# Side-chain replacements in a minibinder against a Symbiodiniaceae protein-tyrosine-phosphatase

The starting design was a 64-residue minibinder that lay edge to edge with a strand of its target, a protein-tyrosine-phosphatase from Symbiodiniaceae.

Target sequence: MGSFPSHLPASNQLSPDEEKNYLSKVYSQLRQADWQHRPAPQPALLCDWGLYVGGLNEASDAALMQDLDIRAIVNTASSMCIYTPRGAVPPSEMRLLHIDADDSDYPLLEKHFEAFEHFVSEAKANGWKTLVHCQAGMNRSTGLCVAYLIHSEHLRLMEAIHLVVERRGLVLTNPSFVKQLVRLAHKEHLLD

Starting binder sequence: ERVIFKEKSEKGIILIISINKFDLVVVRIYDPRRDIKGLPVFIGLYSKEKEEQVIKFYKRLINQ

The predicted pose of the binder on its target:
Amino acid sequence: MGSFPSHLPASNQLSPDEEKNYLSKVYSQLRQADWQHRPAPQPALLCDWGLYVGGLNEASDAALMQDLDIRAIVNTASSMCIYTPRGAVPPSEMRLLHIDADDSDYPLLEKHFEAFEHFVSEAKANGWKTLVHCQAGMNRSTGLCVAYLIHSEHLRLMEAIHLVVERRGLVLTNPSFVKQLVRLAHKEHLLD
Amino acid sequence: ERVIFKEKSEKGIILIISINKFDLVVVRIYDPRRDIKGLPVFIGLYSKEKEEQVIKFYKRLINQ
């Protein structure tokens, strides 16, 4: 009785070496960001129809939210959040999604991407400019936004990474989220 | 999706809390005074272990 079940159907998984190679490519691009300064303008526009990513500083700036005509907000910071983000319309007319996610080894995409994608796609269909934010606008918000760029806007992994670094700067310092994005892009056939 | 709590406030605000297929607690708040195309004005997703805390917090919130 010597063999283990090596006869199982091949899974749609990256080999460990392939995954390591793509992680290395992503980190090479991520390291090009200026760690001290974010590019202008902020919040970062990721889709021409009005998908923005930022941090709490941008989300709490009522004049900025109004100037951008933000009508939908996704808050990806952990904790029970009771604040009403400000934007172009009175808070009573704004749609809010709160994703209580940890910035840790956390299954961000498995748990939350379906609801996130549905909410953002509804905003796109209605012409509602949307801000996606967490505390720093670095990991949880950018992780979900990059997943949206790959899945819903059909960008290849490195195209999505290049865009978010170009527009937001230092992002995706959480290695668990980078791995989840590589695996998503593989599943979507958008690694290359 | 399985509804686990439902309440309507005196002001007509509707709170629905459910468990989704990913075992997350999902909060939906509807405010008929803010007709946003029949969509909820607030959606919140929380881990299952926060269920009691979430029900208590949002029940209080809609009744303020």

The binder's fourth strand paired through its backbone with target Leu96, His98 and Asp100. The preceding binder loop reached target Ser92, Arg95 and Trp128, the binder helix covered target Met80, and binder Lys21 formed a salt bridge with target Glu114. All structures and outcomes here were computed, and no affinity was measured. Each trial was built on, and compared with, the best design so far.

## Tyr46Glu

Binder Tyr46, in the pairing strand, lay against target Met80, His98 and Asp100 and hydrogen-bonded to His98. With glutamate there, the design was expected to be a much weaker binder and was dropped. No reliable binding arrangement emerged, plausibly because the ring was lost and a negative charge was placed near target Asp100.

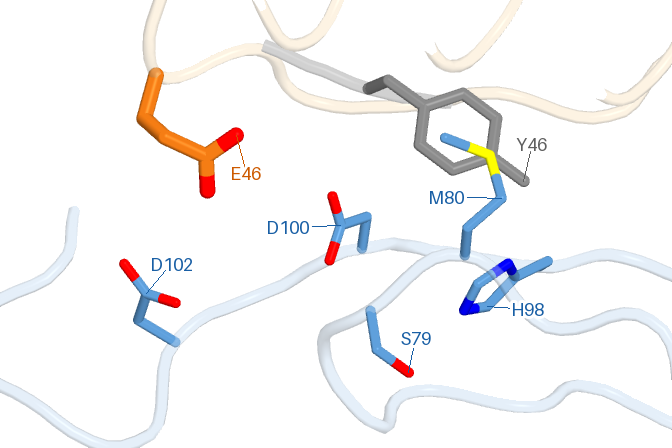
Tyr46Glu overlaid on the earlier pose near target Met80, His98 and Asp100, with the old side chain gray, the new one orange and target residues blue. Each close-up shows one of several predicted models, with close polar atoms joined by dashes; the text goes by what most predictions agree on, which may be fewer bonds.

## Ile36Met, Val41Leu, Gly44Asn and Lys50Asn

Binder loop residue Ile36 touched target Glu93, Arg95 and Trp128. Binder Val41 paired with target Leu96, binder Gly44 grazed target His98, and binder Lys50 formed a salt bridge with target Asp100. The combination underperformed badly in silico and was discarded. Its placement was uncertain; losing the lysine's charge may have mattered, but no replacement was tested alone.

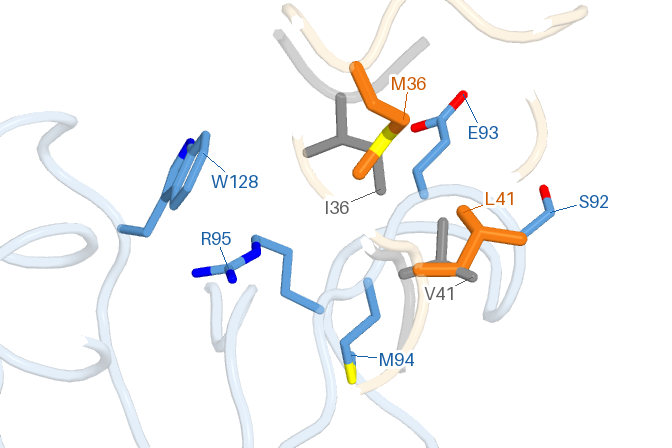
Ile36Met and Val41Leu overlaid on the earlier pose near target Glu93, Arg95 and Trp128.

## Tyr58Val

Tyr58, on the binder helix, rested on target Met80. Valine was predicted to be beneficial and was carried forward. It made no consistent target contact in this comparison, and binder Phe22 lost its backbone hydrogen bond to target Lys111. The contacts did not explain the gain, though a smaller side chain may have let the helix settle better.

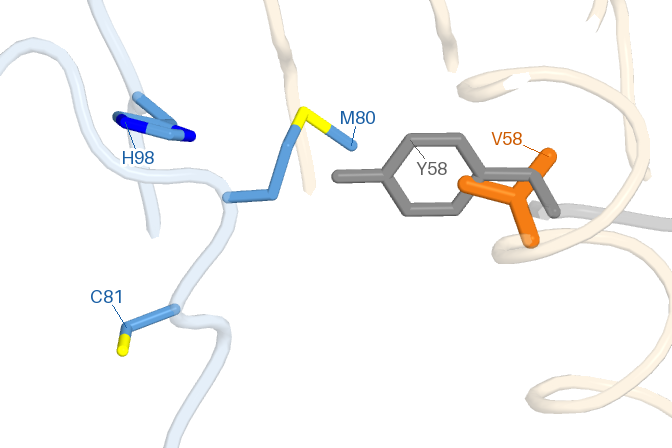
Tyr58Val beside target Met80, Cys81 and His98.

## Arg34Ser, Val41Tyr, Ile43Leu and Leu45Tyr

Binder loop residue Arg34 hydrogen-bonded to the backbone of target Pro91 and Ser92. Binder Val41, Ile43 and Leu45 made the strand pairing, with Ile43 also touching target Leu97 and Leu45 touching target Ala115. The set was predicted to be neutral and was not kept.

The pairing survived, and binder Ser34 still bonded to target Ser92. Binder Tyr41 and Tyr45 reached target Ser92 and Leu97, respectively, while binder Lys37 lost target Asn126. Gains and losses may have cancelled.

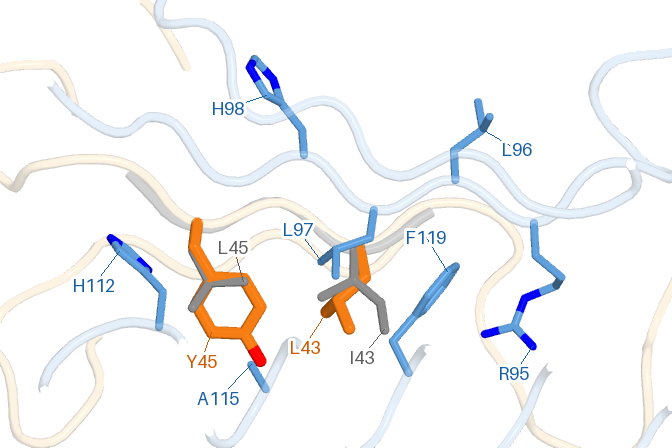
Leu45Tyr and Ile43Leu near target Leu97, Ala115 and Phe119.

## Phe42Thr

From the pairing strand, binder Phe42 contacted target Ile82, Leu96 and His98. Threonine was predicted to be strongly deleterious, so phenylalanine stayed. The variant could not be placed with confidence, probably because a short polar side chain could not cover this largely hydrophobic patch.

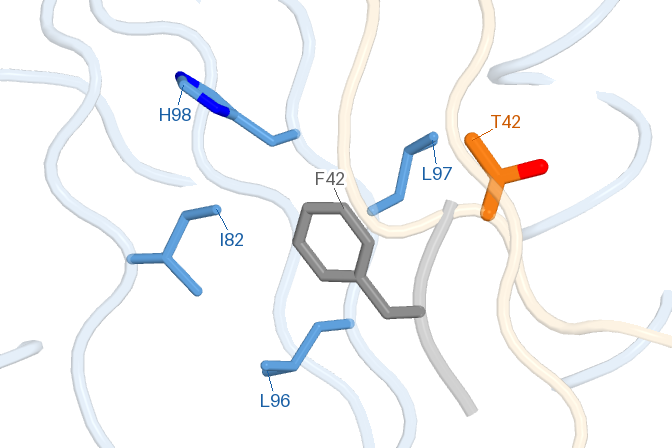
Phe42Thr overlaid on the earlier pose near target Ile82, Leu96 and His98.

## Tyr46Met

Binder Tyr46 now leaned on target His98 and Asp100, still hydrogen-bonding to His98. The methionine variant underperformed by a wide margin in silico and was set aside. It too lacked a dependable pose. Since methionine is uncharged, the feature missing from both variants at this position was likely tyrosine's flat ring, its hydroxyl, or both.

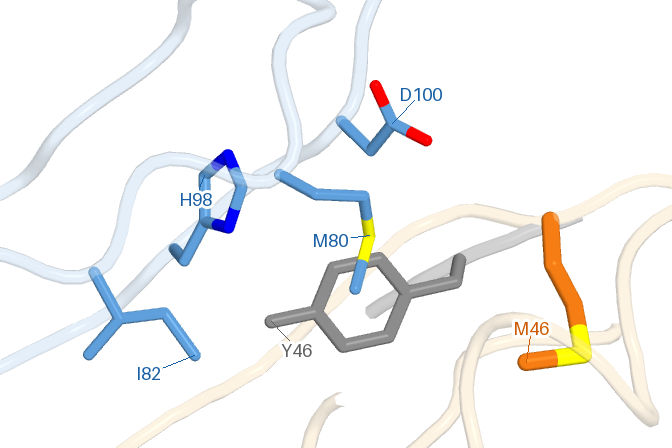
Tyr46Met overlaid on the earlier pose near target His98 and Asp100.

## Arg34Val, Val41Asn, Leu45Ile and Gln53Arg

Binder Arg34 bonded to target Pro91 and Ser92, while binder Val41 and Leu45 paired with the target strand, Leu45 also meeting target Ala115. Gln53, on the binder helix, only brushed target Met80. The variant was expected to be a stronger binder and became the best design so far.

The pairing held. Binder Val34 lay against target Ser92, binder Ile45 against target Leu97 and binder Arg53 against target Met80, while binder Leu24 lost target His112. Isoleucine suits strands and may have helped, but credit could not be assigned to any one replacement.

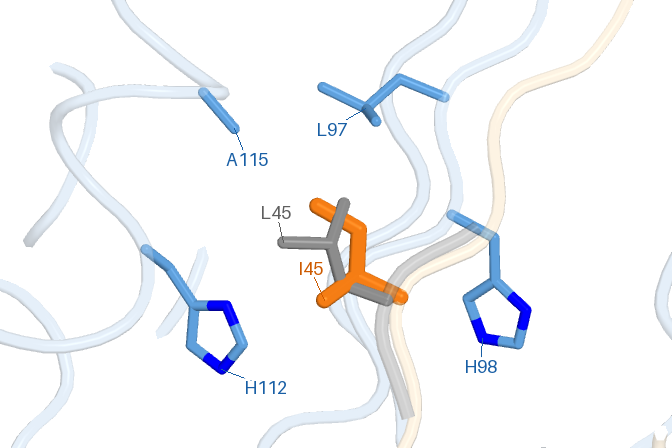
Leu45Ile near target Leu97, His112 and Ala115.

## Arg53Lys

Binder Arg53 lay along target Met80. Lysine, which keeps the charge, was predicted to be neutral and was not adopted. It made no lasting target contact, and binder Tyr46 lost target Ile82, suggesting that neither contact was essential.

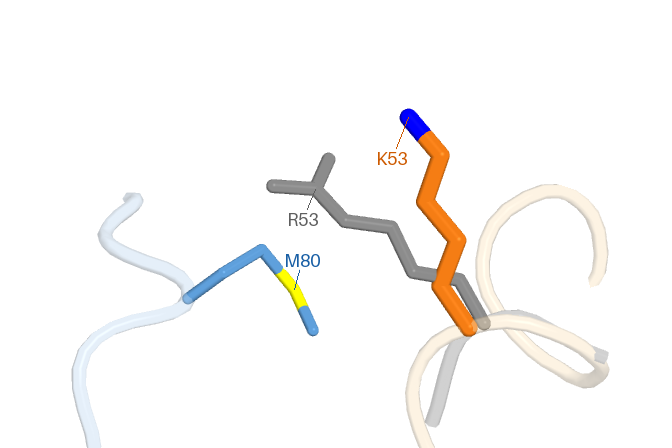
Arg53Lys beside target Met80.

## Leu24Phe

Leu24, in the binder's third strand, touched target Lys111. With phenylalanine, the design underperformed in silico, and leucine was retained. The ring reached both target Lys111 and His112, so the contacts offered no explanation; it may have fitted awkwardly against that helix.

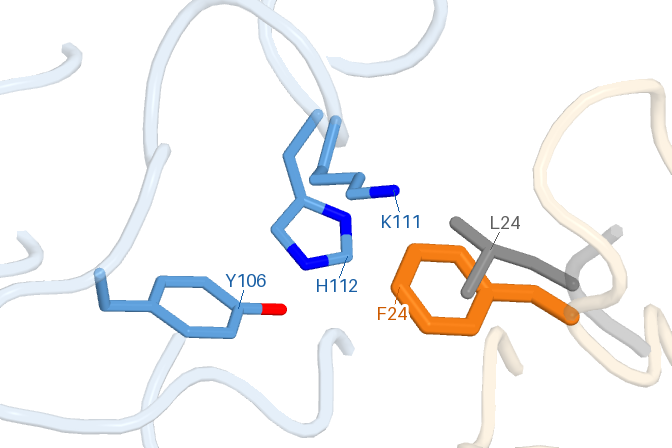
Leu24Phe near target Tyr106, Lys111 and His112.

## Val58Ile

By this stage, binder Val58 touched target Ile82. Isoleucine was predicted to be deleterious and was left out. It did not keep that contact, and binder Tyr46 lost target Ile82 and His98, including the hydrogen bond. As with the original tyrosine, a side chain larger than valine may have seated the helix less well.

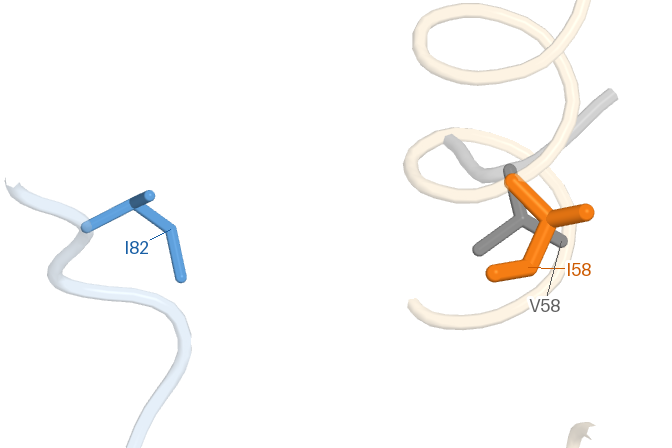
Val58Ile beside target Ile82.

## Ile36Val

Binder Ile36 sat against target Arg95 and Trp128. The valine variant outperformed the best design so far in silico and took its place. Val36 kept both contacts and added target Glu93. Binder Asp35 gained a backbone hydrogen bond with target Ser92, despite nearing the like-charged Glu93. Removing a methyl group apparently let the loop nestle closer.

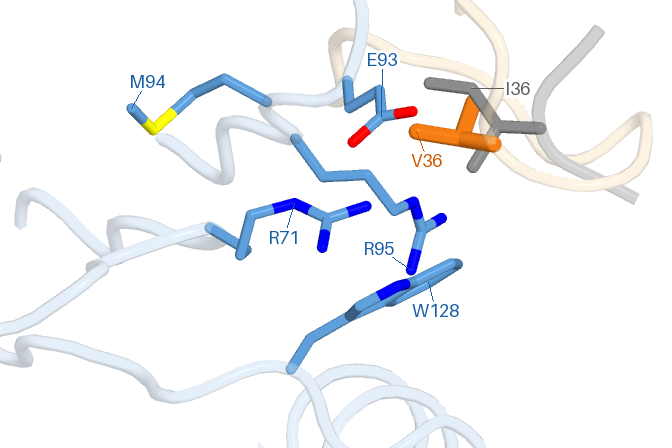
Ile36Val near target Glu93, Arg95 and Trp128.

## Leu39Ile

In the same binder loop, Leu39 contacted target Arg95, Glu122 and Trp128. A much weaker binder was expected with isoleucine, which was not kept. Ile39 lost target Arg95, and binder Asp35 and Val36 lost target Ser92 and Glu93, respectively. Branching nearer the backbone probably shifted the loop.

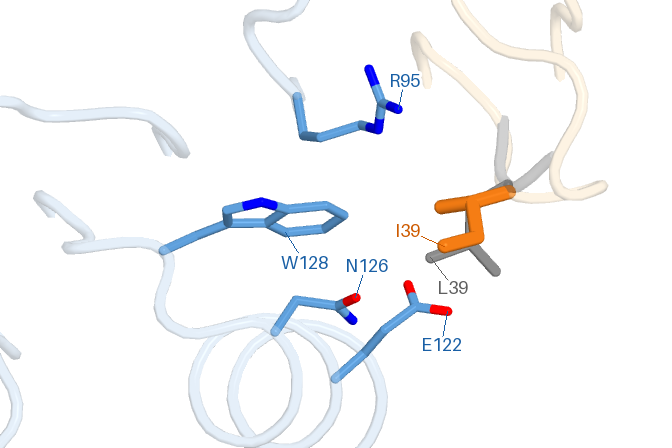
Leu39Ile near target Arg95, Glu122 and Trp128.

## Ile45Trp

Binder Ile45 touched target Leu97 and paired with target His98 and Asp100. Tryptophan was predicted to be highly deleterious and was discarded. It kept the pairing but exchanged target Leu97 for Ala115. Binder Val54 gained target Met80, while the salt bridge from binder Lys21 to target Glu114 disappeared. Tyrosine had been tolerated here within a combination, so the larger indole may have exceeded the available room and tilted the binder.

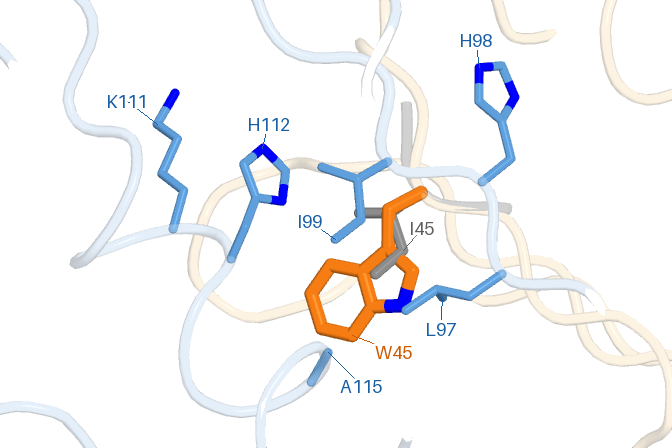
Ile45Trp near target Leu97, His112 and Ala115.

## Val54His

Val54, on the binder helix, lightly touched target Met80 and Ile82. The histidine variant fell far behind in silico, so valine stayed. His54 found no regular partner, and binder Asp35 traded its bond with target Ser92 for one with target Arg71. A larger, polar ring beside this hydrophobic patch may have displaced the binder.

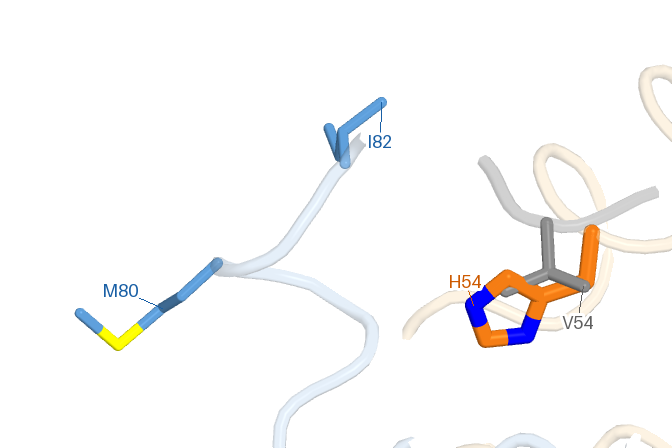
Val54His beside target Met80 and Ile82.

## Arg28His, Val34Arg, Asn41Val and Val58Tyr

Binder Val34 touched target Ser92 and Glu93, and binder Asn41 paired with target Leu96. Binder Arg28, in the third strand, and Val58 had no persistent target contacts in this comparison. Together the replacements, three of which restored starting residues, were predicted to be deleterious and were dropped.

Binder Val41 kept the pairing and His28 stayed clear of the target, while binder Arg34 and Tyr58 only skimmed target Ser92 and Tyr83, respectively. Binder Asp35 lost its bond to target Ser92, and binder Val36 lost target Trp128. A looser loop was a plausible cause, though no single replacement could be blamed.

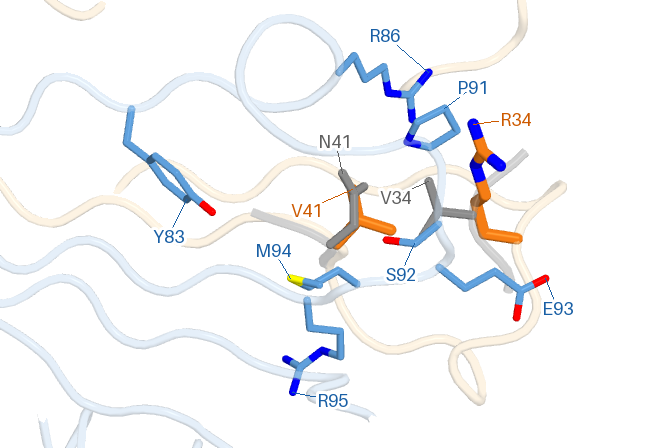
Val34Arg and Asn41Val near target Pro91, Ser92 and Glu93.

## Leu61Trp

Leu61, late in the binder helix, had no stable target partner. Tryptophan was predicted to be neutral and was not carried forward. It reached target Val89 while binder Val36 lost target Glu93, suggesting little net value in this peripheral contact.

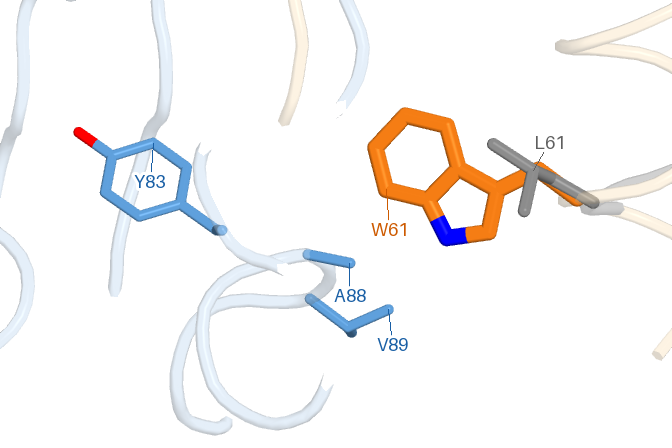
Leu61Trp near target Tyr83, Ala88 and Val89.

## Ile43Ser

Binder Ile43 paired with target Leu96 and His98, its side chain meeting target Leu97. With serine, the design was expected to be a weaker binder, so isoleucine remained. The pairing persisted, but the Leu97 contact vanished, as did the binder loop's hold on target Ser92 and Glu93. Leucine had kept the Leu97 contact earlier, so hydrophobic bulk probably mattered here.

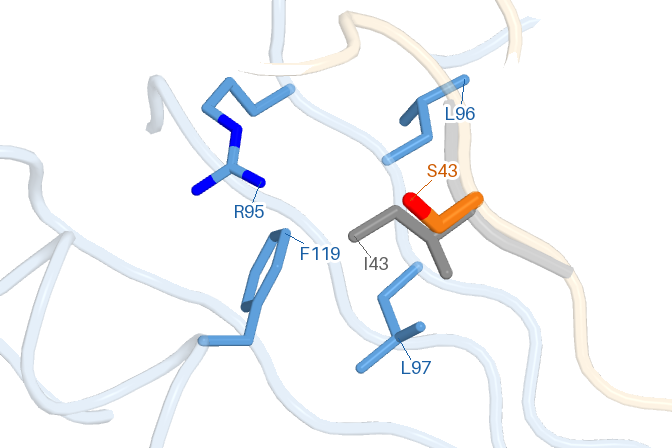
Ile43Ser near target Leu96, Leu97 and Phe119.

## The final design and the target's preferences

The best design overall carried Arg34Val, Ile36Val, Val41Asn, Leu45Ile, Gln53Arg and Tyr58Val. It was expected to be a much stronger binder than the start, and its interface was modelled with confidence.

Final binder sequence: ERVIFKEKSEKGIILIISINKFDLVVVRIYDPRVDVKGLPNFIGIYSKEKEERVIKFVKRLINQ

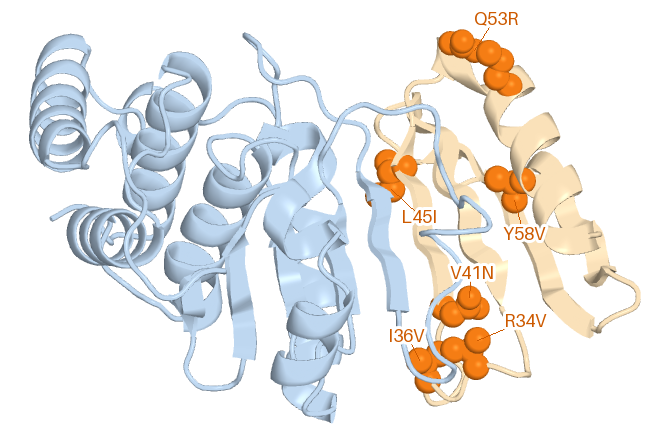
The final complex, with the target pale blue, the binder pale orange and side chains that differ from the start as orange spheres.

The predictions favored backbone pairing with target Leu96, His98 and Asp100, supported by aromatic binder residues Phe42 and Tyr46 near target His98 and medium-sized hydrophobic residues at binder positions 43 and 45 against target Leu97. In the binder loop, Val36 and Leu39 best suited target Arg95 and Trp128. Compact valines were preferred at binder positions 54 and 58, near target Met80 and Ile82. Binder Lys21 and Lys50 retained salt bridges with target Glu114 and Asp100, although neither was tested alone.

The predictions argued against removing the rings at binder positions 42 and 46, and against serine at 43, isoleucine at 39 or tryptophan at 45. They also disfavored the larger side chains tried at binder positions 24, 54 and 58.